Designing an antibody Fv against a DUF2294 family protein

The target is a DUF2294 family protein from an Actinomycetota bacterium: MPTDQVHLRGGELNAALASAVVGIYRTHLGRGPSSACTLHNDDVVTVVMREVMTNAERSLAISGSGPDVSNMRRLFQDTMETDFRVAVERLTDRKVVAFISGNSVNPDVAVETFILDAAL

The starting Fv, with each chain numbered sequentially: VH: EVQLQESGPGLVKPSETLSLTCTVSGDSISDSILNWIRQPPGRALEWMGYITRRGNTEYSLSLRSRITISRDTSKNQYSLRLSSVTAADTAMYYCALSEDYQYYLAYWGQGTTVTVSS VL: DIVLTQSPSSLSASVGDRVTITCRASESLILALEDQLHWFQQKPGKAPKLLIYLADKLQSGVPSRFSGSGSGTDFTLTISSLQPEDFATYYCQQDRYIPFTFGQGTKLEIK

Co-folded model of the target and the binder:
Amino acid sequence: MPTDQVHLRGGELNAALASAVVGIYRTHLGRGPSSACTLHNDDVVTVVMREVMTNAERSLAISGSGPDVSNMRRLFQDTMETDFRVAVERLTDRKVVAFISGNSVNPDVAVETFILDAAL
Amino acid sequence: EVQLQESGPGLVKPSETLSLTCTVSGDSISDSILNWIRQPPGRALEWMGYITRRGNTEYSLSLRSRITISRDTSKNQYSLRLSSVTAADTAMYYCALSEDYQYYLAYWGQGTTVTVSS
Amino acid sequence: DIVLTQSPSSLSASVGDRVTITCRASESLILALEDQLHWFQQKPGKAPKLLIYLADKLQSGVPSRFSGSGSGTDFTLTISSLQPEDFATYYCQQDRYIPFTFGQGTKLEIK
């Protein structure tokens, strides 16, 4: 028996998830990453974004303030949570049961990970 | 060429349960997201709730304690139940289908009038 | 709940007129760079018909004299040259937040 189908699947779903997350970044922060990709397996969705820092943030990171940049980014990501949940739940037809954000300053990478209530 | 048709009793007594069926047919995706909307006579439209393909539901907060939207054993039929009705529930009732994951209401049924009266 | 306030509540116009109807939302309707605001036309005794989705996108089969504009909280529906079949009630509707809500409507009548 086939499992429940989401109208978007595979690469189309991954592209839509990446686009939504990037769009939310741009809506909230006025800018987004230079690139993003989506990975998913079972009930886990991760959007990986590269080159997310401003020149000012890079300057802070080079001068040894990388942890401060990461902490500020985490606070901003928390303000986006409601929008992320709406977009991801609409695209996947699953509930988001956990939301986890991560940041690296060197290399310049951010991740948004969503744990769903059912496998994709 | 998606087609939606509402059906059910036109008259319901106060305190009873209003039950309607929406039948969806046509040659495109017909079971993505099914919404119920009502319109009291001479008044604005009111969204009541939706059910998704996987059975996830959302309801208007004002109706949440009295409303159930469900899918019948057939994938082509949906049901609305609204319990403990009063005269305020007199309205034209529509079902409407949103295209896939984009929630705008692209296809509408013709509507069915329900009157709540003794 | 998000309140959508339409202006005017009613208006009279003649065939050939340019008509504008506004919708103001109590909060921004942007999600991921898209405005979650839609416009409908309803004639007496008929179901609503989608005209414009996502603020400015014309639904298939809708005449090009209809257009939408605006972003965030302020939106406009424009009919560039009114036709006899355009006399109806117009609603804006948002699906950014649950519950989805409609404006109170704008009745467009023959002058």
């Amino acid at each position: 028996m086939p499992t429940d189908q989401v109208h978007l699947r595979g690469g189309e779903l991954n592209a839509a998830l990446a686009s939504a997350v990037v769009g939310i970044y741009r809506t909230h922060l006025g800018r987004g990453p230079s690139s993003a990709c989506t990975l998913h397996n079972d009930d886990v969705v991760t959007v990986v974004m590269r080159e997310v820092m401003t020149n000012a943030e890079r300057s802070l990171a080079i001068s040894g303030s990388g942890p401060d940049v990461s902490n500020m980014r985490r606070l901003f990501q928390d303000t986006m949570e409601t929008d992320f949940r709406v977009a991801v739940e609409r695209l996947t037809d699953r509930k988001v049961v956990a939301f986890i954000s991560g940041n690296s300053v060197n290399p310049d990478v951010a991740v948004e990970t969503f744990i769903l209530d059912a496998a994709l | 060429e998606v087609q939606l048709q509402e059906s059910g009793p036109g008259l319901v007594k106060p305190s009873e349960t209003l039950s309607l069926t929406c039948t969806v047919s046509g040659d495109s995706i017909s079971d993505s997201i099914l919404n119920w909307i009502r319109q009291p006579p001479g008044r604005a439209l009111e969204w009541m709730g939706y059910i998704t393909r996987r059975g996830n539901t959302e309801y208007s907060l004002s109706l949440r304690s009295r409303i159930t939207i469900s899918r019948d054993t057939s994938k082509n039929q949906y049901s609305l139940r609204l319990s403990s009705v009063t005269a305020a529930d007199t309205a034209m009732y529509y079902c409407a289908l949103s295209e896939d994951y984009q929630y705008y209401l692209a296809y509408w049924g013709q509507g069915t009038t329900v009157t709540v009266s003794s | 709940d998000i309140v959508l306030t339409q202006s005017p509540s009613s208006l009279s116009a003649s065939v050939g007129d340019r008509v504008t109807i506004t919708c103001r939302a109590s909060e921004s309707l942007i999600l991921a760079l898209e405005d979650q605001l839609h416009w409908f036309q309803q004639k007496p005794g008929k179901a609503p018909k989608l005209l414009i989705y996502l603020a400015d996108k014309l639904q298939s089969g809708v005449p090009s004299r209809f257009s939408g504009s605006g972003s965030g909280t302020d939106f406009t529906l424009t009919i560039s040259s009114l036709q006899p079949e355009d006399f109806a009630t117009y609603y804006c509707q948002q699906d950014r937040y649950i519950p989805f809500t409609f404006g109170q409507g704008t009745k467009l009548e023959i002058k």

All structures and effects on binding here are computed predictions, and none has been measured.

Trial 1. What happens with VH D31N, VL L33M and VL D95T? VH Asp31 grazes target His7. VL Leu33 lies against the target's helical Gly23, Arg26 and Thr27, and VL Asp95 hydrogen-bonds through its backbone to target Arg90.

Result: The variant outperforms the starting design in silico and becomes the incumbent. VL Met33 and Thr95 keep their predecessors' contacts, while VH Asn31 has no stable partner. The contacts leave the gain unexplained.

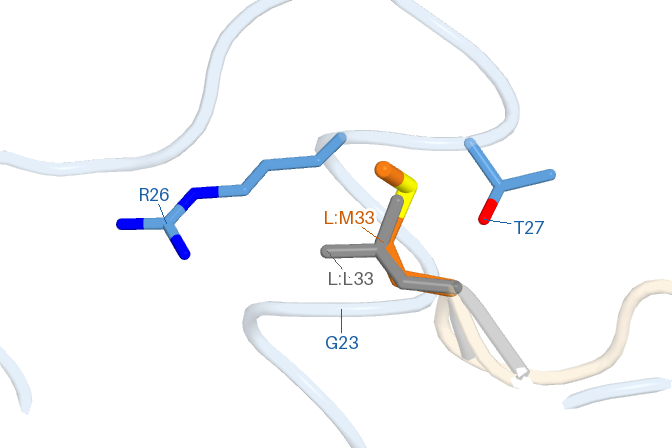
VL L33M beside target Gly23, Arg26 and Thr27, with the old side chain gray, the new one orange and the target blue. Only one of the repeated predictions is pictured each time, with dashes for its possible hydrogen bonds; a bond that most other predictions lack is treated as absent in the text.

Trial 2. How do VH Y101W and VL D35N fare? VH Tyr101, in CDR-H3, rests on target His7, Leu8 and Leu91. VL Asp35 has no lasting contact.

Result: This pair outperforms the incumbent in silico and is carried forward. The pose shifts, and VH Trp101 meets target Ala20, Ala87, Arg90 and Leu91, with a backbone hydrogen bond to Arg90. VL Asn35 remains unengaged, and VL Ala32 leaves target Ile24. The larger ring plausibly covers this mostly nonpolar patch better, though neither change is tested alone.

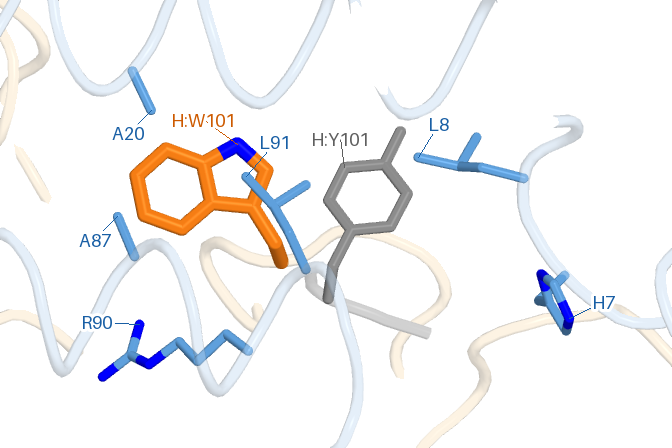
VH Y101W with target His7, Leu8, Ala20, Ala87, Arg90 and Leu91.

Trial 3. What about VH N56I with VL I30R? VH Asn56, in CDR-H2, hydrogen-bonds to the side chain and backbone of target Asp93. VL Ile30, in CDR-L1, leans on target Thr27.

Result: The variant underperforms badly in silico, yielding no reliable pose. Isoleucine cannot replace the amide's hydrogen bonds, and arginine adds charge near target Arg26, so either could be responsible.

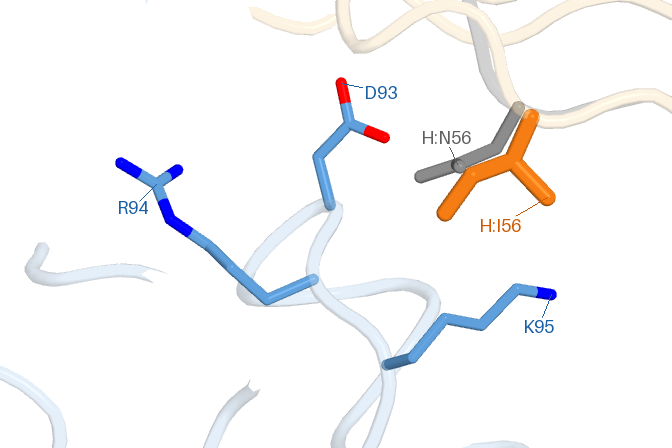
VH N56I overlaid on the earlier pose, near target Asp93, Arg94 and Lys95.

Trial 4. What follows from VH R54G, VL L31F and VL F100L? VH Arg54 hydrogen-bonds with target Asp93 and lies against it and the like-charged Arg94. VL Leu31 contacts target Asp83, and VL Phe100 brushes Arg90.

Result: In silico it underperforms by a wide margin, and its placement is uncertain. Glycine removes a possible repulsion, but also side-chain packing that may matter more.

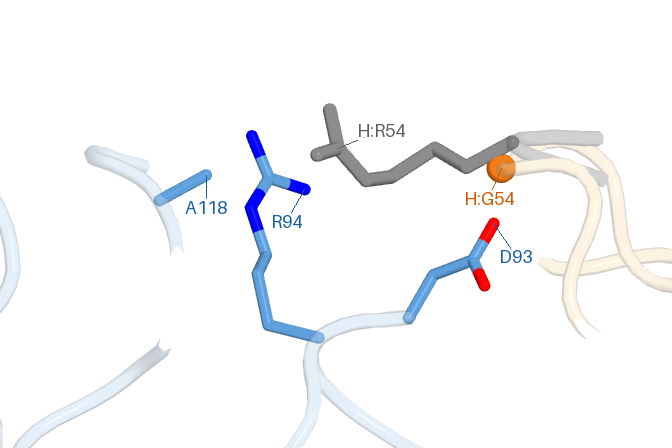
VH R54G overlaid on the earlier pose, near target Asp93 and Arg94.

Trial 5. How does VH R54H do alongside VL F100Y? The changes again replace the arginine on target Asp93 and Arg94 and the phenylalanine skimming Arg90.

Result: The pair greatly underperforms in silico. VH His54 still bonds to Asp93, and VL Tyr100 only skims Arg90. The pose moves: VH Glu58 gains a salt bridge to target Lys95, but VH Trp101 loses Ala20, Ala87 and its Arg90 bond, which may be the cost.

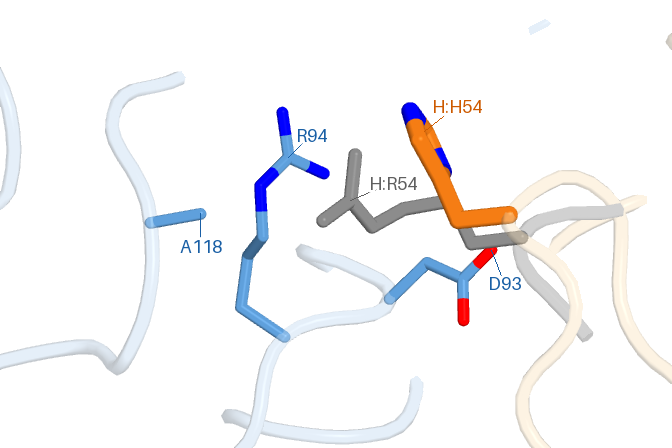
VH R54H beside target Asp93 and Arg94.

Trial 6. What if VL F100Y accompanies VH R53W? VH Arg53 makes only light contact with target Asp93, as VL Phe100 does with Arg90.

Result: Here the variant heavily underperforms in silico. VH Trp53 settles against Asp93, but the pose shifts and VH Trp101 loses its Arg90 bond. The shared F100Y is as much a suspect as the bulky tryptophan.

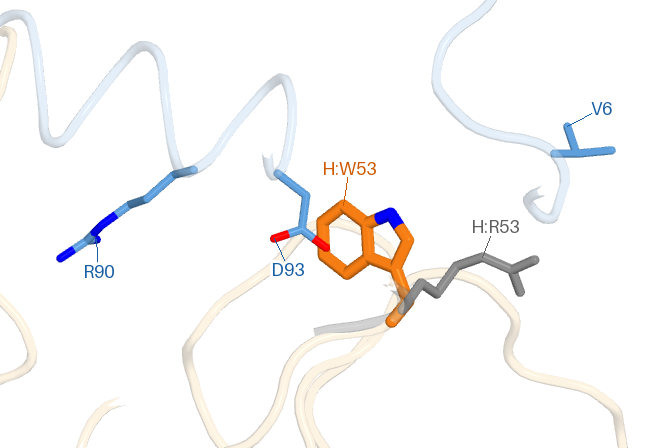
VH R53W with target Val6, Arg90 and Asp93.

Trial 7. What do VH Y103H and VL I30A do? VH Tyr103 lies against target Arg90, and VL Ile30 against Thr27.

Result: They underperform the incumbent in silico. VH His103 keeps its contact, whereas VL Ala30 hardly reaches Thr27. Both side chains are smaller, so reduced packing is a likely cause.

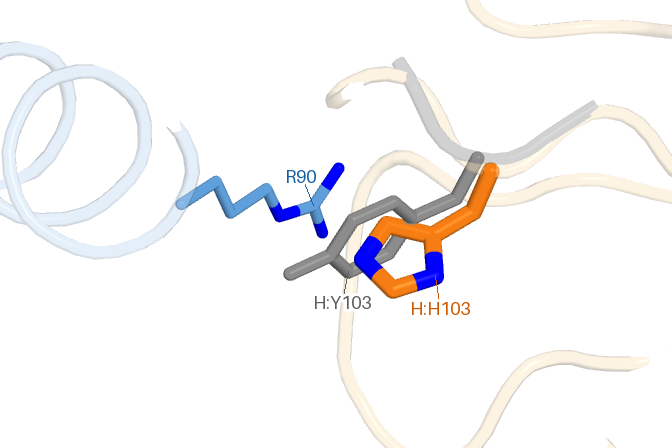
VH Y103H against target Arg90.

Trial 8. How does VH R53W combine with VH N56K? Both old residues face target Asp93, Arg53 loosely and Asn56 through hydrogen bonds.

Result: The combination underperforms severely in silico, with no dependable pose. Lysine could pair with aspartate, but it is probably too long to reproduce asparagine's bonds, and it brings positive charge near target Arg94 and Lys95.

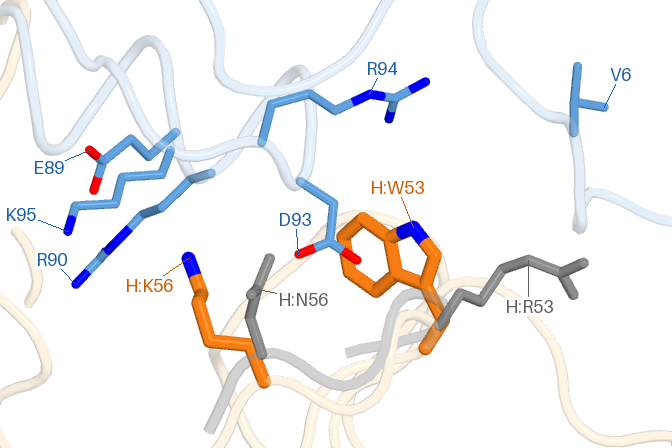
VH N56K and R53W near target Asp93, Arg94 and Lys95.

Trial 9. What comes of VH N31R and VL I30E? VH Asn31 lightly touches target Val6 and His7, while VL Ile30 rests on Thr27.

Result: In silico, this variant underperforms. VH Arg31 reaches target Leu8, VL Glu30 stays on Thr27, and VL Leu31 adds Ile24 and Val86. These contacts do not explain the decline, though partly burying new charges might.

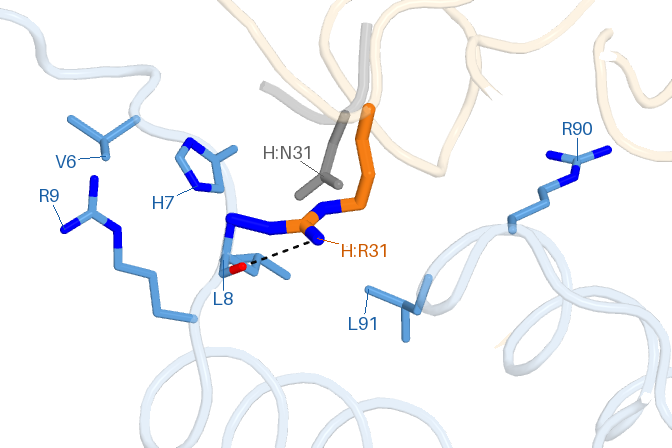
VH N31R with target Val6, His7, Leu8 and Arg9.

Trial 10. What is the effect of VH R53S and VH Y103S? Arg53 grazes target Asp93, and Tyr103 covers Arg90.

Result: The variant underperforms markedly in silico. Both serines make only faint contact, and VH Trp101 loses target Ala20 and its Arg90 bond, although the salt bridge from VH Glu58 to Lys95 appears. A ring at VH 103 may help hold CDR-H3 in place.

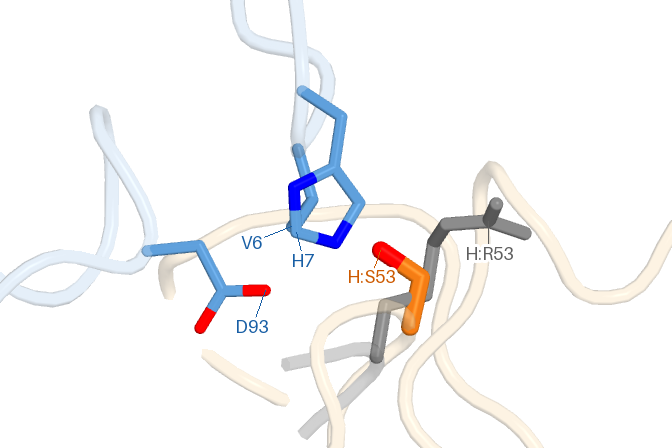
VH R53S near target Val6, His7 and Asp93.

Trial 11. How do VH N31H, VH R54Y and VL F100W fare together? VH Asn31 brushes target Val6 and His7, VH Arg54 engages Asp93 and Arg94, and VL Phe100 skims Arg90.

Result: They underperform by far in silico, leaving the pose unresolved. The new rings may fit poorly, but their effects cannot be separated.

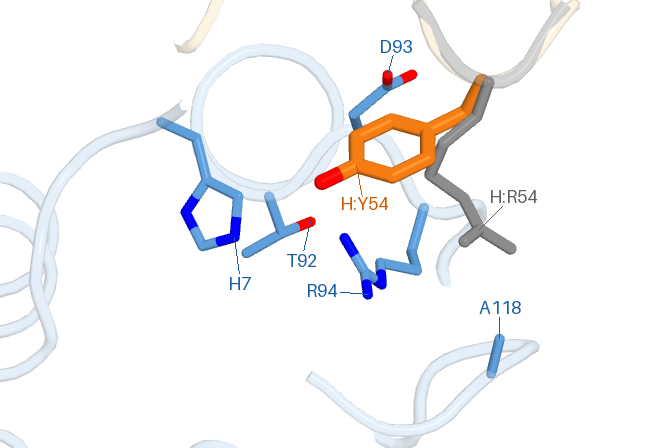
VH R54Y overlaid on the earlier pose, near target Asp93 and Arg94.

Trial 12. What happens with VL A32E and VL R96G? Ala32 sits against target Ala20 and Gly23, and Arg96, in CDR-L3, forms a salt bridge with Asp83.

Result: The pair sharply underperforms in silico, and no trustworthy pose emerges. Glutamate is probably too large and charged for that snug helix face, and glycine cannot keep the salt bridge.

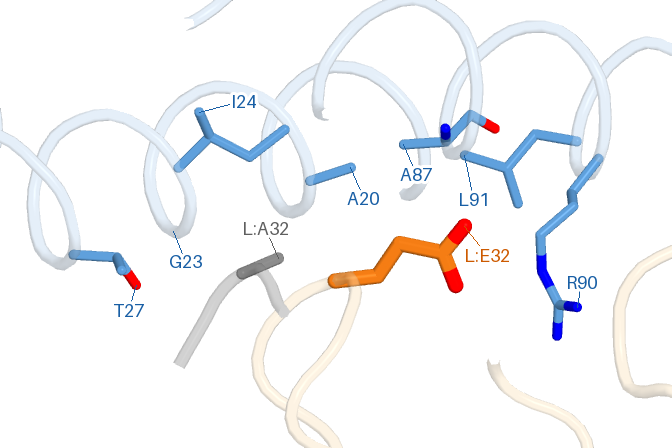
VL A32E with target Ala20, Gly23 and Ile24.

Trial 13. What about VH N31M and VL I30N? VH Asn31 sits loosely by target Val6 and His7, and VL Ile30 contacts Thr27.

Result: This variant underperforms substantially in silico. VH Met31 finds no steady partner, and VL Asn30 scarcely meets Thr27. VH Glu58 gains target Lys95 and VL Ala32 regains Ile24, but VH Trp101 loses Ala20, Ala87 and its Arg90 bond, perhaps the greater effect.

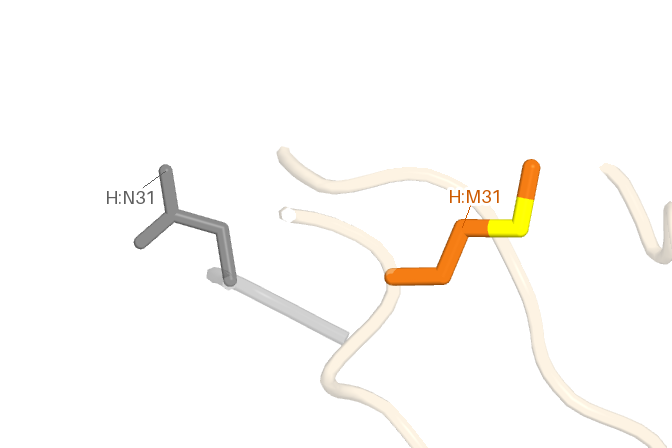
VH N31M, with the old binder overlaid on the new pose and no target residue near enough to draw.

Trial 14. How do VH N56K, VL L31K and VL M33R perform? VH Asn56 bonds to target Asp93, and VL Leu31 touches Asp83. VL Met33 lies along Gly23, Arg26 and Thr27, bonding to Thr27 through its backbone.

Result: The variant strongly underperforms in silico and has no credible pose. The added positive charges may be repelled by the target's nearby arginines.

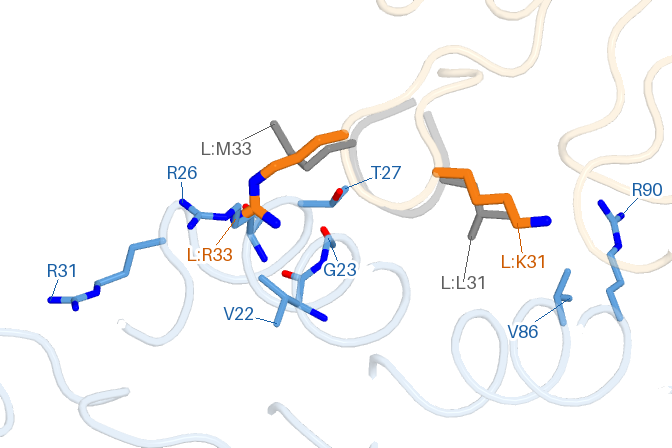
VL M33R and L31K overlaid on the earlier pose, near target Arg26, Thr27, Arg31 and Arg90.

Trial 15. What follows from VH Q102H and VL Y97K? VH Gln102 grazes target Arg90, and VL Tyr97 has no stable contact.

Result: The pair outperforms in silico and becomes the incumbent. Neither new residue adds a contact, but the salt bridge from VH Glu58 to target Lys95 returns, this time with VH Trp101 undisturbed. The benefit is presumably indirect.

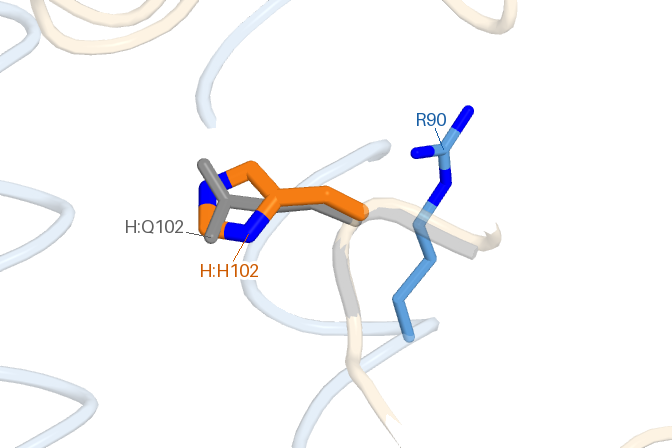
VH Q102H beside target Arg90.

Trial 16. What do VL R96Y and VL F100Y do? Arg96 pairs with target Asp83, while Phe100 brushes Arg90.

Result: In silico, the variant underperforms considerably. VL Tyr100 hydrogen-bonds to Arg90, but VL Tyr96 only skims Asp83 and Arg90, and VH Arg53 leaves target His7. Losing the salt bridge probably hurts, although F100Y also accompanies large declines elsewhere.

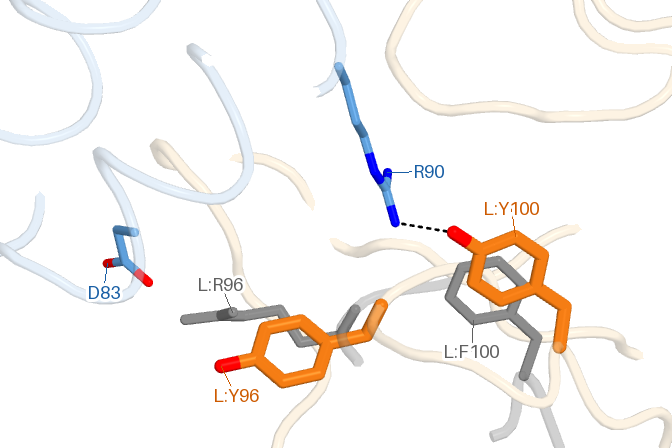
VL R96Y and F100Y with target Asp83 and Arg90.

The best design comes from trial 15 and far outperforms the start in silico, with a confidently predicted interface. It carries VH D31N, Y101W and Q102H, and VL L33M, D35N, D95T and Y97K.

Its sequence is: VH: EVQLQESGPGLVKPSETLSLTCTVSGDSISNSILNWIRQPPGRALEWMGYITRRGNTEYSLSLRSRITISRDTSKNQYSLRLSSVTAADTAMYYCALSEDWHYYLAYWGQGTTVTVSS VL: DIVLTQSPSSLSASVGDRVTITCRASESLILAMENQLHWFQQKPGKAPKLLIYLADKLQSGVPSRFSGSGSGTDFTLTISSLQPEDFATYYCQQTRKIPFTFGQGTKLEIK

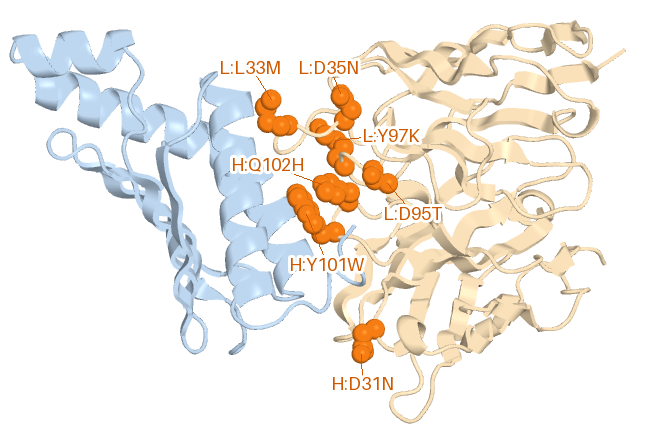
The final complex, with the target pale blue, the binder pale orange and the changed side chains as orange spheres.

What does this target want from a binder? Since the changes come in groups, each preference is an inference. The predictions favor tryptophan at VH 101, covering target Ala20, Ala87, Arg90 and Leu91, with tyrosine at VH 103 also on Arg90. Around target Asp93 they favor the hydrogen-bonding run of VH Thr52, Arg53, Arg54 and Asn56, with VH Glu58 opposite Lys95.

On the target helix from Ala20 to Thr27, they favor nonpolar side chains: isoleucine at VL 30, a small alanine at VL 32 and methionine at VL 33. Target Asp83 is best met by VL Leu31 and a salt bridge from VL Arg96.

The predictions argue against adding charge at VL 30 to 33, shrinking VH Tyr103, or replacing VH Arg53, Arg54 and Asn56 or VL Arg96 and Phe100. Above all, avoid dislodging VH Trp101: every variant seen to lose its backbone bond to target Arg90 greatly underperforms in silico, whatever contacts it gains.